# Side-chain swaps in an antibody against an OB-fold protein

The target is a nucleic acid binding OB-fold protein (tRNA/helicase-type) from Pseudomonadota, possibly a single domain of it.

Target sequence: MRAGARGAALAFACAIALAGCDYLPFGYTSIKEITEAPARFKGKEIKLKGKAEGATSLLGFRAFLLRDDTGEIMVVTTGELPASGASVALKGTVKSAMIIGGSSVGLRVEETKRLR

Starting antibody Fv, with heavy and light chains each numbered sequentially: VH: DVQLQESGPSLVKPSQTLSLTCSVTGDSISSDSWSWIRKFPGNRLEYMGYVNLKGTTGYNPSLKSRISITRDTSKNQYYLDLNSVTTEDTATYYCANTDLDYWGQGTLVTVSA VL: DIVLTQSPATLSVTPGNSVSLSCRASQSVEVWLHWYQQKSHESPRLLIKYRSTRASGIPSRFRGRGRGTRFRLSINSVETEDFGMYFCQQIHNDLYTFGGGTKLEIK

Backbone model:
């Protein structure tokens, strides 16, 4: 977005109207981009950032909920579980168990590397 | 399309073993974790347990001495065995995926002499 | 272990009106609470994940909120298709538990 308010906002506030757009600086993917079109990310390693919102042992895995301005998603990890409220940046791959009626079931990110 | 279907007896006598099968079509069971849940008369739901991607199981402690969940990846099926049933085990039994966001249709099992 | 208490047990409503259903946990489940709908002769259907995230395909009239021990499900402008049972579920630890349910019925 460029002209008028949209053009000025594009420089630093791209999350206002288009939330989770591909042009986010530093190569981070918004959670909404993943949840709205998970098949787009199949086979790709992505970067996420946000705040951790608790931790659980889920069916024999370690997991936490990661929240950014656009949404939240489960992250499964073999690494250290972050403290609740901690800022987290990570690399991971998008996984789902199955696709039913165009919707992903079991949608999660499997962390491959903790960045912060 | 992925589908889950429960099968097994609808009537089991007290003290016997209740054995159910969940057949999964449209995807491999080795790609997810799978659960058994039951609904009692009066609408109370109870999570029974799971088998995960690695074949590791976890069970509700109230059932731990009586329950076994197994899988056969070559048949794309997973199973519930519940030993030493009583009339209090009468329920509709459901298979479901890990997030419990997709469930089979359920099968009513009555435990009666 | 973690007991979820739902109230009311039954809620009668005229279509078009809004309702709010309560779920209280005996100890904190943080954000790890889901809501399910089950209509007569159907399997449970996931409505809300993680206290407030709508599952795919769920209408925006369904909204969840809460954290810790107190959670609510709101249904704005109830439609005739919304009548049935509603359950909360916690997934804080491997021992998942369900609430006793709230029946939503036509007034």
């Amino acid at each position: 977005m460029r002209a008028g308010a949209r053009g000025a906002a594009l420089a630093f506030a791209c999350a206002i109207a288009l939330a989770g757009c591909d042009y986010l600086p530093f190569g981070y993917t918004s959670i909404k981009e993943i949840t709205e079109a998970p098949a787009r990310f199949k086979g790709k390693e992505i970067k996420l950032k946000g705040k951790a919102e608790g931790a659980t042992s889920l069916l024999g895995f370690r997991a936490f909920l990661l929240r950014d301005d656009t949404g939240e998603i489960m992250v499964v990890t073999t690494g250290e579980l972050p403290a609740s409220g901690a800022s987290v940046a990570l690399k991971g791959t998008v996984k789902s168990a199955m696709i039913i009626g165009g919707s992903s079931v079991g949608l999660r990110v499997e962390e491959t590397k903790r960045l912060r | 399309d992925v589908q889950l279907q429960e099968s097994g007896p609808s009537l089991v006598k007290p003290s016997q073993t209740l054995s159910l099968t969940c057949s999964v079509t449209g995807d491999s069971i080795s790609s997810d974790s799978w659960s058994w849940i039951r609904k009692f008369p009066g609408n109370r739901l109870e999570y029974m347990g799971y088998v995960n991607l690695k074949g590791t199981t976890g069970y509700n402690p109230s059932l731990k001495s009586r329950i076994s969940i197994t899988r056969d990846t070559s048949k794309n099926q997973y199973y519930l065995d519940l030993n030493s049933v009583t009339t209090e085990d009468t329920a509709t039994y459901y298979c479901a995926n890990t997030d419990l966001d997709y469930w089979g249709q359920g099968t009513l099992v009555t435990v009666s002499a | 272990d973690i007991v979820l208490t739902q109230s009311p047990a039954t809620l009668s409503v005229t279509p078009g009106n809004s309702v709010s259903l309560s779920c209280r946990a005996s100890q904190s489940v943080e954000v790890w609470l889901h809501w399910y709908q089950q209509k007569s002769h159907e399997s449970p259907r996931l409505l809300i994940k993680y206290r407030s995230t709508r599952a795919s395909g769920i209408p925006s009239r369904f909204r969840g909120r809460g954290r810790g021990t107190r959670f609510r499900l709101s249904i704005n402008s109830v439609e005739t298709e919304d009548f049935g049972m509603y359950f909360c579920q916690q997934i804080h630890n491997d021992l998942y538990t369900f609430g006793g349910g709230t029946k939503l019925e036509i007034k």

Every structure and outcome here is a computed prediction, and none has been checked by experiment.

## 1. Isoleucine in place of light Thr53

This variant is dropped, as it is predicted to bind the target worse than the starting design, our first incumbent. Light Thr53, in CDR-L2, hydrogen bonds to the target's Glu72. Isoleucine is similarly branched but has no hydroxyl to offer a carboxylate. The variant cannot be placed reliably on the target, so blaming the lost bond is an inference.

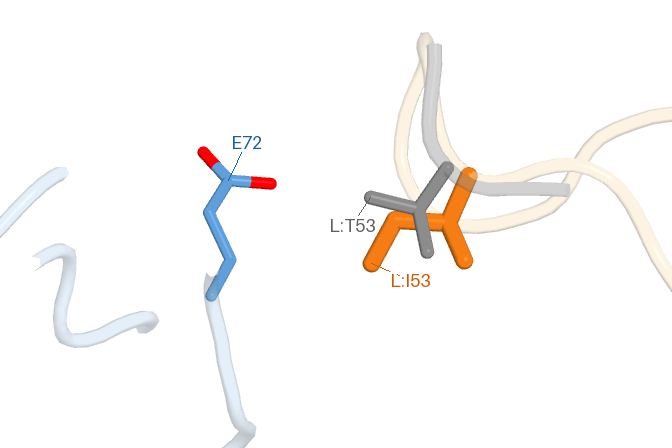
Isoleucine in place of light Thr53 near the target's Glu72, with the old side chain gray, the new one orange and target residues blue. Dashes in these pictures mark polar contacts in a single prediction; the description keeps to bonds found in a majority of the models.

## 2. Asparagine in place of light Arg51

Swap in asparagine here and the antibody ends up a weaker predicted binder. Light Arg51, also in CDR-L2, forms salt bridges with the target's Glu53 and Glu72, although it lies near the target's positive Arg67. The variant's binding geometry is uncertain. A short, neutral amide would relieve that repulsion but surrender the salt bridges, which probably matter more.

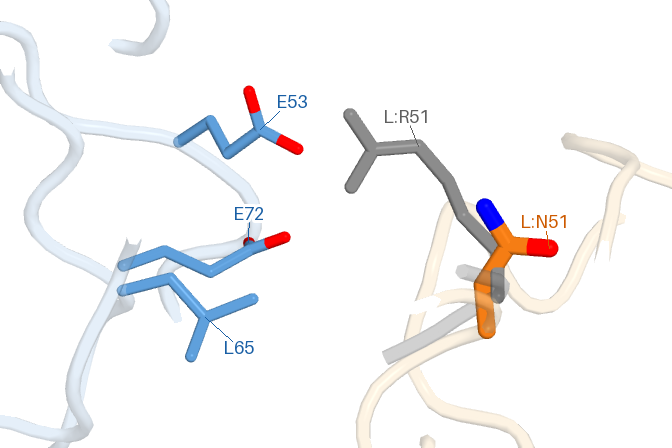
Asparagine in place of light Arg51, with the target's Glu53, Leu65 and Glu72.

## 3. Isoleucine in place of light Val31

With this swap applied, predicted binding is reduced. Light Val31, in CDR-L1, rests against the target's Leu65. Isoleucine keeps the hydrophobic character and adds just one carbon, yet no dependable model of the complex emerges. The site may have little room to spare.

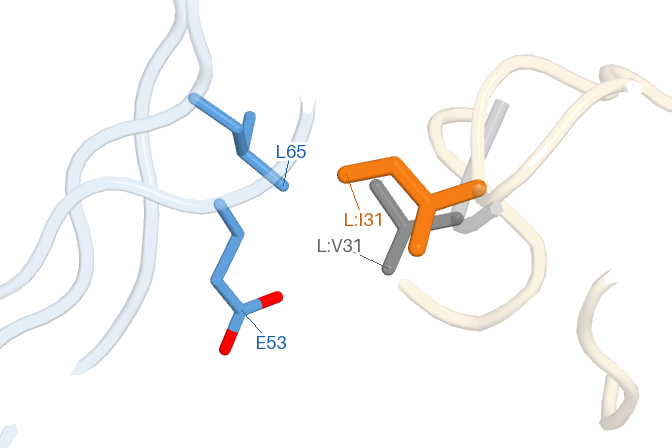
Isoleucine in place of light Val31, with the target's Glu53 and Leu65.

## 4. Arginine in place of light Thr53

The arginine variant is set aside, with weaker binding predicted. It replaces threonine's hydrogen bond to the target's Glu72 with the possibility of a salt bridge, but its position on the target is unresolved. Taken with the isoleucine result, this suggests that a small polar group suits the spot better than a hydrophobe or a long cation.

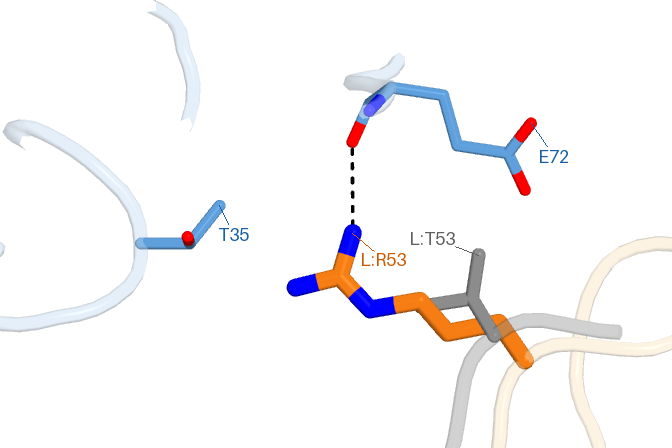
Arginine in place of light Thr53, with the target's Thr35 and Glu72.

## 5. Lysine in place of heavy Asp27

Put lysine here and the antibody is expected to bind more weakly. Heavy Asp27, in CDR-H1, only grazes the target's Ala97 and Met98, and the variant yields no trustworthy arrangement. Such faint contacts do not explain the loss, though reversing a charge can be felt beyond touching distance.

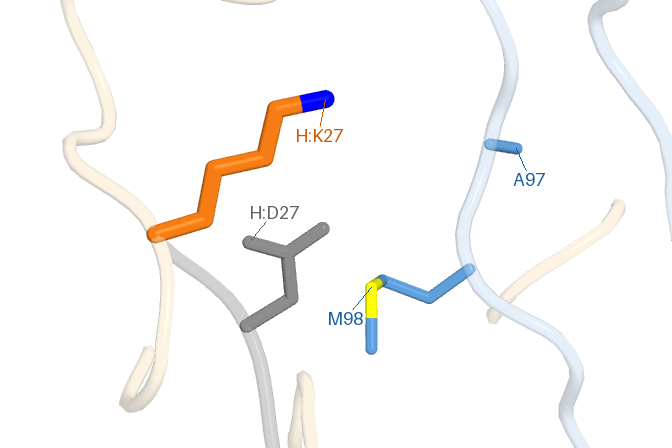
Lysine in place of heavy Asp27, with the target's Ala97 and Met98.

## 6. Lysine in place of heavy Tyr50

With lysine at this position, modelled binding falls. Heavy Tyr50, in CDR-H2, lies against Leu59 in a target loop and hydrogen bonds to the backbone of neighbouring Gly60. The lysine variant has no clear docking position. A flexible, charged chain is presumably a poor substitute for a ring that covers a leucine while holding a hydroxyl in place.

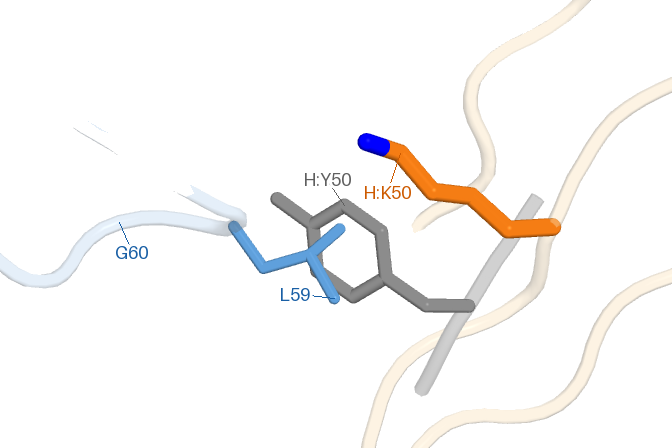
Lysine in place of heavy Tyr50, with the target's Leu59 and Gly60.

## 7. Serine in place of heavy Leu53

The serine variant is a keeper, predicted to bind better, and becomes the incumbent. Leucine at this CDR-H2 position leans on the target's Phe61, whereas serine hardly reaches it. Elsewhere, heavy Tyr102 gains contact with the target's Met98. The local contacts do not account for the improvement, but a smaller residue may let the heavy chain settle more comfortably.

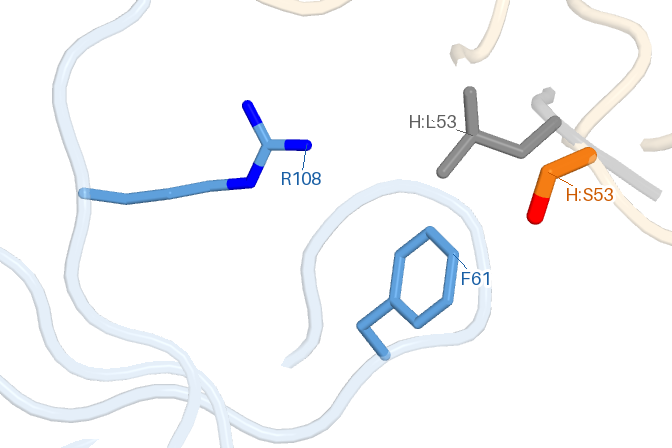
Serine in place of heavy Leu53, with the target's Phe61 and Arg108.

## 8. Aspartate in place of heavy Tyr102

Swap in aspartate and the antibody ends up a far weaker predicted binder. Heavy Tyr102, in CDR-H3, covers a hydrophobic patch formed by the target's Met98, Ile100 and Val105. The variant cannot be positioned with any certainty. Aspartate likely costs twice, removing the broad ring and bringing a charge to a surface that cannot compensate for its lost water.

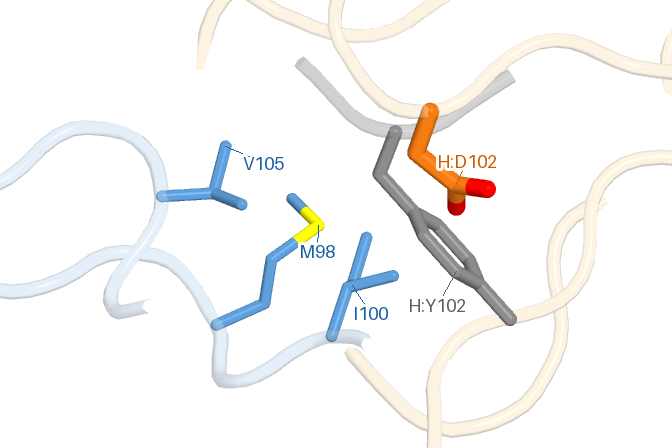
Aspartate in place of heavy Tyr102, with the target's Met98, Ile100 and Val105.

## 9. Leucine in place of heavy Asp99

With leucine installed, predicted binding is greatly enhanced, and this variant takes over as incumbent. Aspartate at this CDR-H3 position touches the target's Gly106 with no salt bridge to satisfy its charge. Leucine keeps that contact and also reaches the target's Met74. Exchanging an unpaired charge for hydrophobic contact is a plausible source of the gain.

The surroundings shift too. Heavy Gln3 meets the target's Met98 and Ile100, and heavy Asp32 bonds to the backbone of its Ala97. Heavy Val2, Tyr50 and Asn52 give up interactions with the target's Met98, Gly60 and Phe61, respectively.

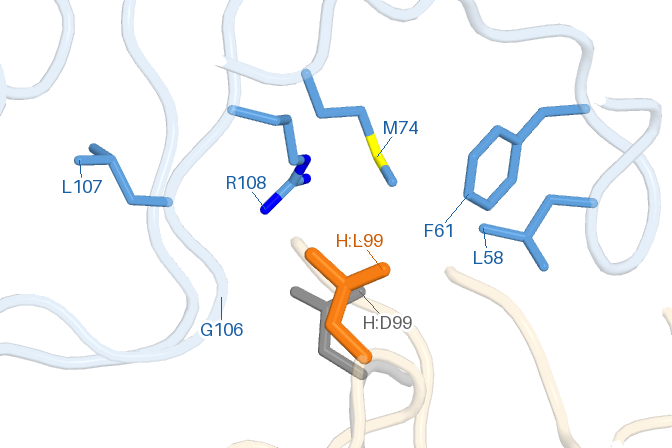
Leucine in place of heavy Asp99, with target residues including Leu58, Phe61, Met74 and Gly106.

## 10. Glutamine in place of heavy Asp32

The glutamine variant is dropped for weaker predicted binding. Heavy Asp32, in CDR-H1, touches the target's Ala97, hydrogen bonds to its backbone and forms a salt bridge with the target's Arg108. Glutamine retains only the touch. Heavy Gln3 and Leu4 also leave the target's Met98, although heavy Val2 returns to it. In this incumbent, aspartate's polar bonds may help seat that edge of the heavy chain.

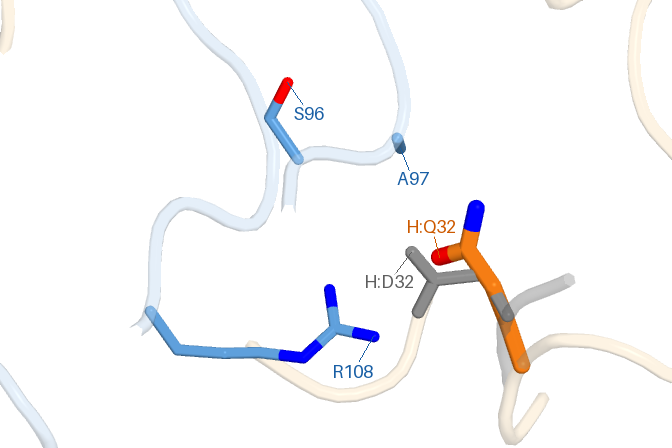
Glutamine in place of heavy Asp32, with the target's Ser96, Ala97 and Arg108.

## 11. Serine in place of heavy Asn97

Swap in serine and the antibody is predicted to bind about as well as the incumbent, which stays. Heavy Asn97, in CDR-H3, sits against the target's Val105, and the shorter serine only brushes it. Around the target's Leu59, heavy Ser33 and Asn52 gain interactions while heavy Tyr47 loses one. Either asparagine contributes little or these rearrangements make up for it.

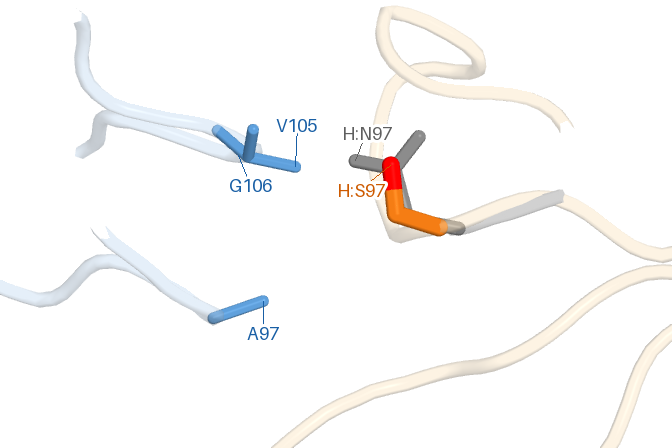
Serine in place of heavy Asn97, with the target's Ala97, Val105 and Gly106.

## 12. Serine in place of heavy Asp32

With serine here, computed binding is reduced, and the incumbent stands. Aspartate's links to the target's Ala97 and Arg108 disappear, and serine makes no lasting contact of its own. Heavy Trp34 also loses the target's Ala97, and heavy Gln3 loses its Met98 and Ile100. As with glutamine, the cost may lie in unsettling the neighbours as well as in the bonds removed.

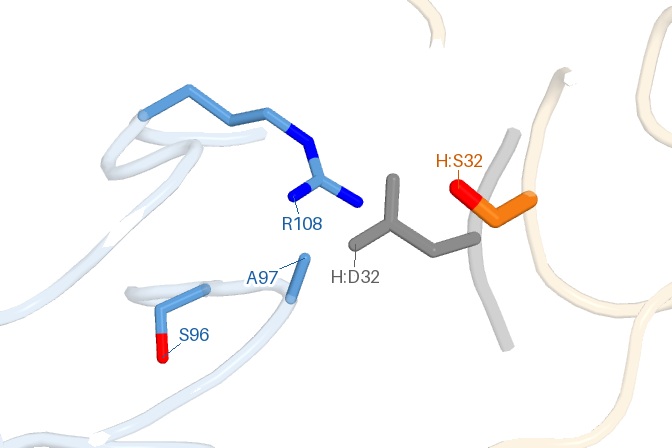
Serine in place of heavy Asp32, with the target's Ser96, Ala97 and Arg108.

## 13. Phenylalanine in place of light Val31

The phenylalanine variant is discarded, with much weaker binding predicted. The ring keeps valine's contact with the target's Leu65 and extends to its Glu53 and Gly54. Across the interface, heavy Gln3 and Leu4 lose the target's Met98, while heavy Tyr50 and Asn52 gain bonds to the target loop at Leu59 and Gly60. Since isoleucine also fares worse, extra bulk here probably pushes the antibody out of its preferred fit.

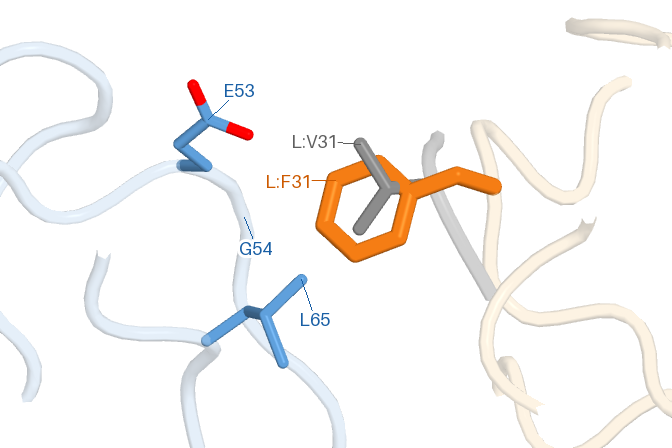
Phenylalanine in place of light Val31, with the target's Glu53, Gly54 and Leu65.

## 14. Glycine in place of heavy Thr98

Swap in glycine and the antibody ends up a stronger predicted binder, making this the new incumbent. Both residues at this CDR-H3 position merely skim the target's Leu59. Heavy Ser33 now meets that leucine, heavy Asn52 bonds to its backbone, and the backbone bond from heavy Tyr50 moves to the target's Gly60. Heavy Tyr47 loses the leucine, and light His92 loses a bond to the target's Thr56.

Similar shifts bring no gain with serine in place of heavy Asn97, so they are an incomplete explanation. Glycine may give CDR-H3 useful room or backbone freedom.

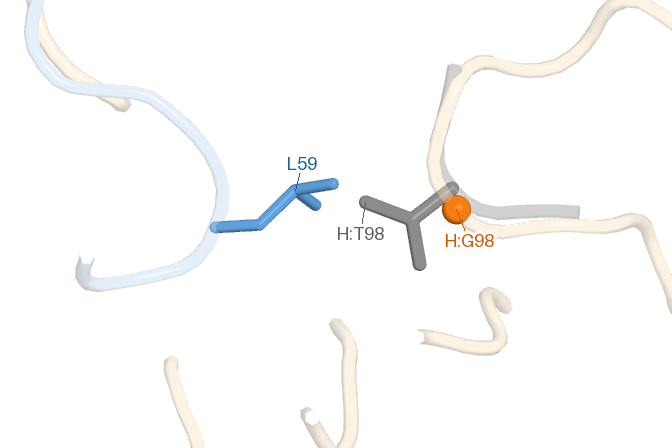
Glycine in place of heavy Thr98, with the target's Leu59.

## 15. Serine in place of heavy Asp32, alongside Gly98

With this swap applied to the new incumbent, predicted binding is roughly maintained, and aspartate stays. The salt bridge to the target's Arg108 is lost again. This time, however, aspartate has no backbone bond to the target's Ala97 to lose, and serine keeps touching that residue. The salt bridge alone therefore seems dispensable here, and the same swap can carry different costs in different backgrounds.

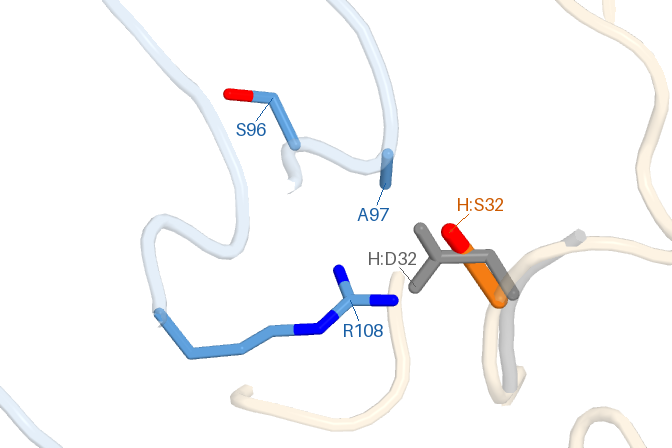
Serine in place of heavy Asp32, with the target's Ser96, Ala97 and Arg108.

## 16. Tyrosine in place of light Asp94

The tyrosine variant brings no predicted gain or loss and is not adopted. Light Asp94, in CDR-L3, lies against the target's Ser57, pairs with it backbone to backbone, and bonds to the backbone of the target's Leu59. Tyrosine preserves only the backbone pairing, and light Tyr96 loses the target's Leu58 and Leu59. The main chain may be what counts at this position, since either residue can supply it.

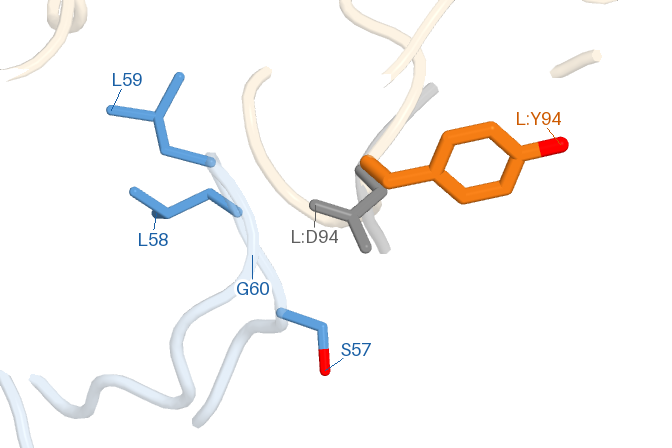
Tyrosine in place of light Asp94, with the target's Ser57, Leu58, Leu59 and Gly60.

## 17. Valine in place of light Trp32

Put valine here and the antibody is modelled to bind much like the incumbent, which is retained. Light Trp32, in CDR-L1, spreads over the target's Gly54, Ala55, Thr56, Phe64, Leu65 and Met74, and bonds to the Ala55 backbone. Valine keeps just a faint touch on Met74. Light Val31 picks up the target's Gly54, but heavy Leu99 loses its Met74. The contacts do not explain this tolerance, a reminder that a large footprint need not mean a large contribution.

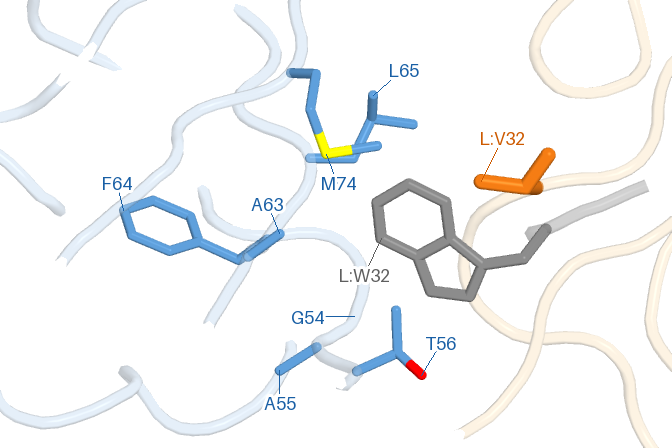
Valine in place of light Trp32, with target residues including Gly54, Ala55, Thr56, Phe64, Leu65 and Met74.

## 18. Glutamate in place of heavy Asp27

With glutamate here, predicted binding is essentially unchanged, so the incumbent remains. Heavy Asp27 now forms a salt bridge with the target's Lys42. Glutamate preserves it and adds contact with the target's Met98, to no evident benefit. Together with the earlier lysine result, this suggests that charge matters more than length.

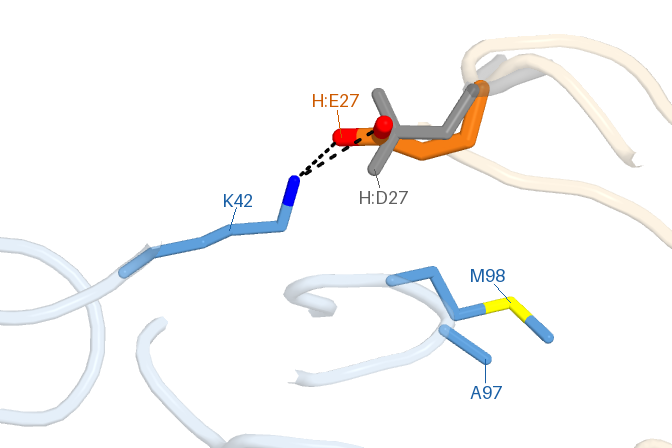
Glutamate in place of heavy Asp27, with the target's Lys42, Ala97 and Met98.

## The resulting design

The best design carries three heavy-chain swaps: serine in place of Leu53, glycine in place of Thr98 and leucine in place of Asp99. It is predicted to bind far better than the starting antibody, and its interface is modelled with confidence.

Final sequence: VH: DVQLQESGPSLVKPSQTLSLTCSVTGDSISSDSWSWIRKFPGNRLEYMGYVNSKGTTGYNPSLKSRISITRDTSKNQYYLDLNSVTTEDTATYYCANGLLDYWGQGTLVTVSA VL: DIVLTQSPATLSVTPGNSVSLSCRASQSVEVWLHWYQQKSHESPRLLIKYRSTRASGIPSRFRGRGRGTRFRLSINSVETEDFGMYFCQQIHNDLYTFGGGTKLEIK

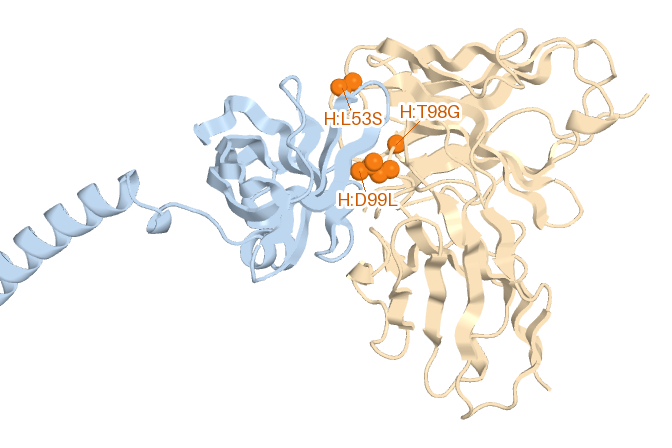
The whole final complex, with the target pale blue, the antibody pale orange and side chains that differ from the start shown as orange spheres.

## What this target wants from a binder

The predictions favor hydrophobic side chains over the target's nonpolar surfaces. These are leucine at heavy 99 beside Met74 and Gly106, tyrosine at heavy 102 over Ile100 and Val105, and tyrosine at heavy 50 against Leu59 and Gly60. The charged alternatives examined at these positions all fare worse.

At the target's acidic Glu53 and Glu72, the predictions favor light Arg51 and the small hydroxyl-bearing light Thr53. An acid of either length suits heavy 27, near the target's Lys42. Aspartate is the safest choice at heavy 32, though its value depends on the background.

Small residues are favored elsewhere: serine at heavy 53, glycine at heavy 98 and valine at light 31. Heavy 97, light 32 and light 94 each tolerate the one swap tried. The predictions argue most strongly against aspartate at heavy 99 or 102, and against a bulky ring at light 31, even though it touches more of the target.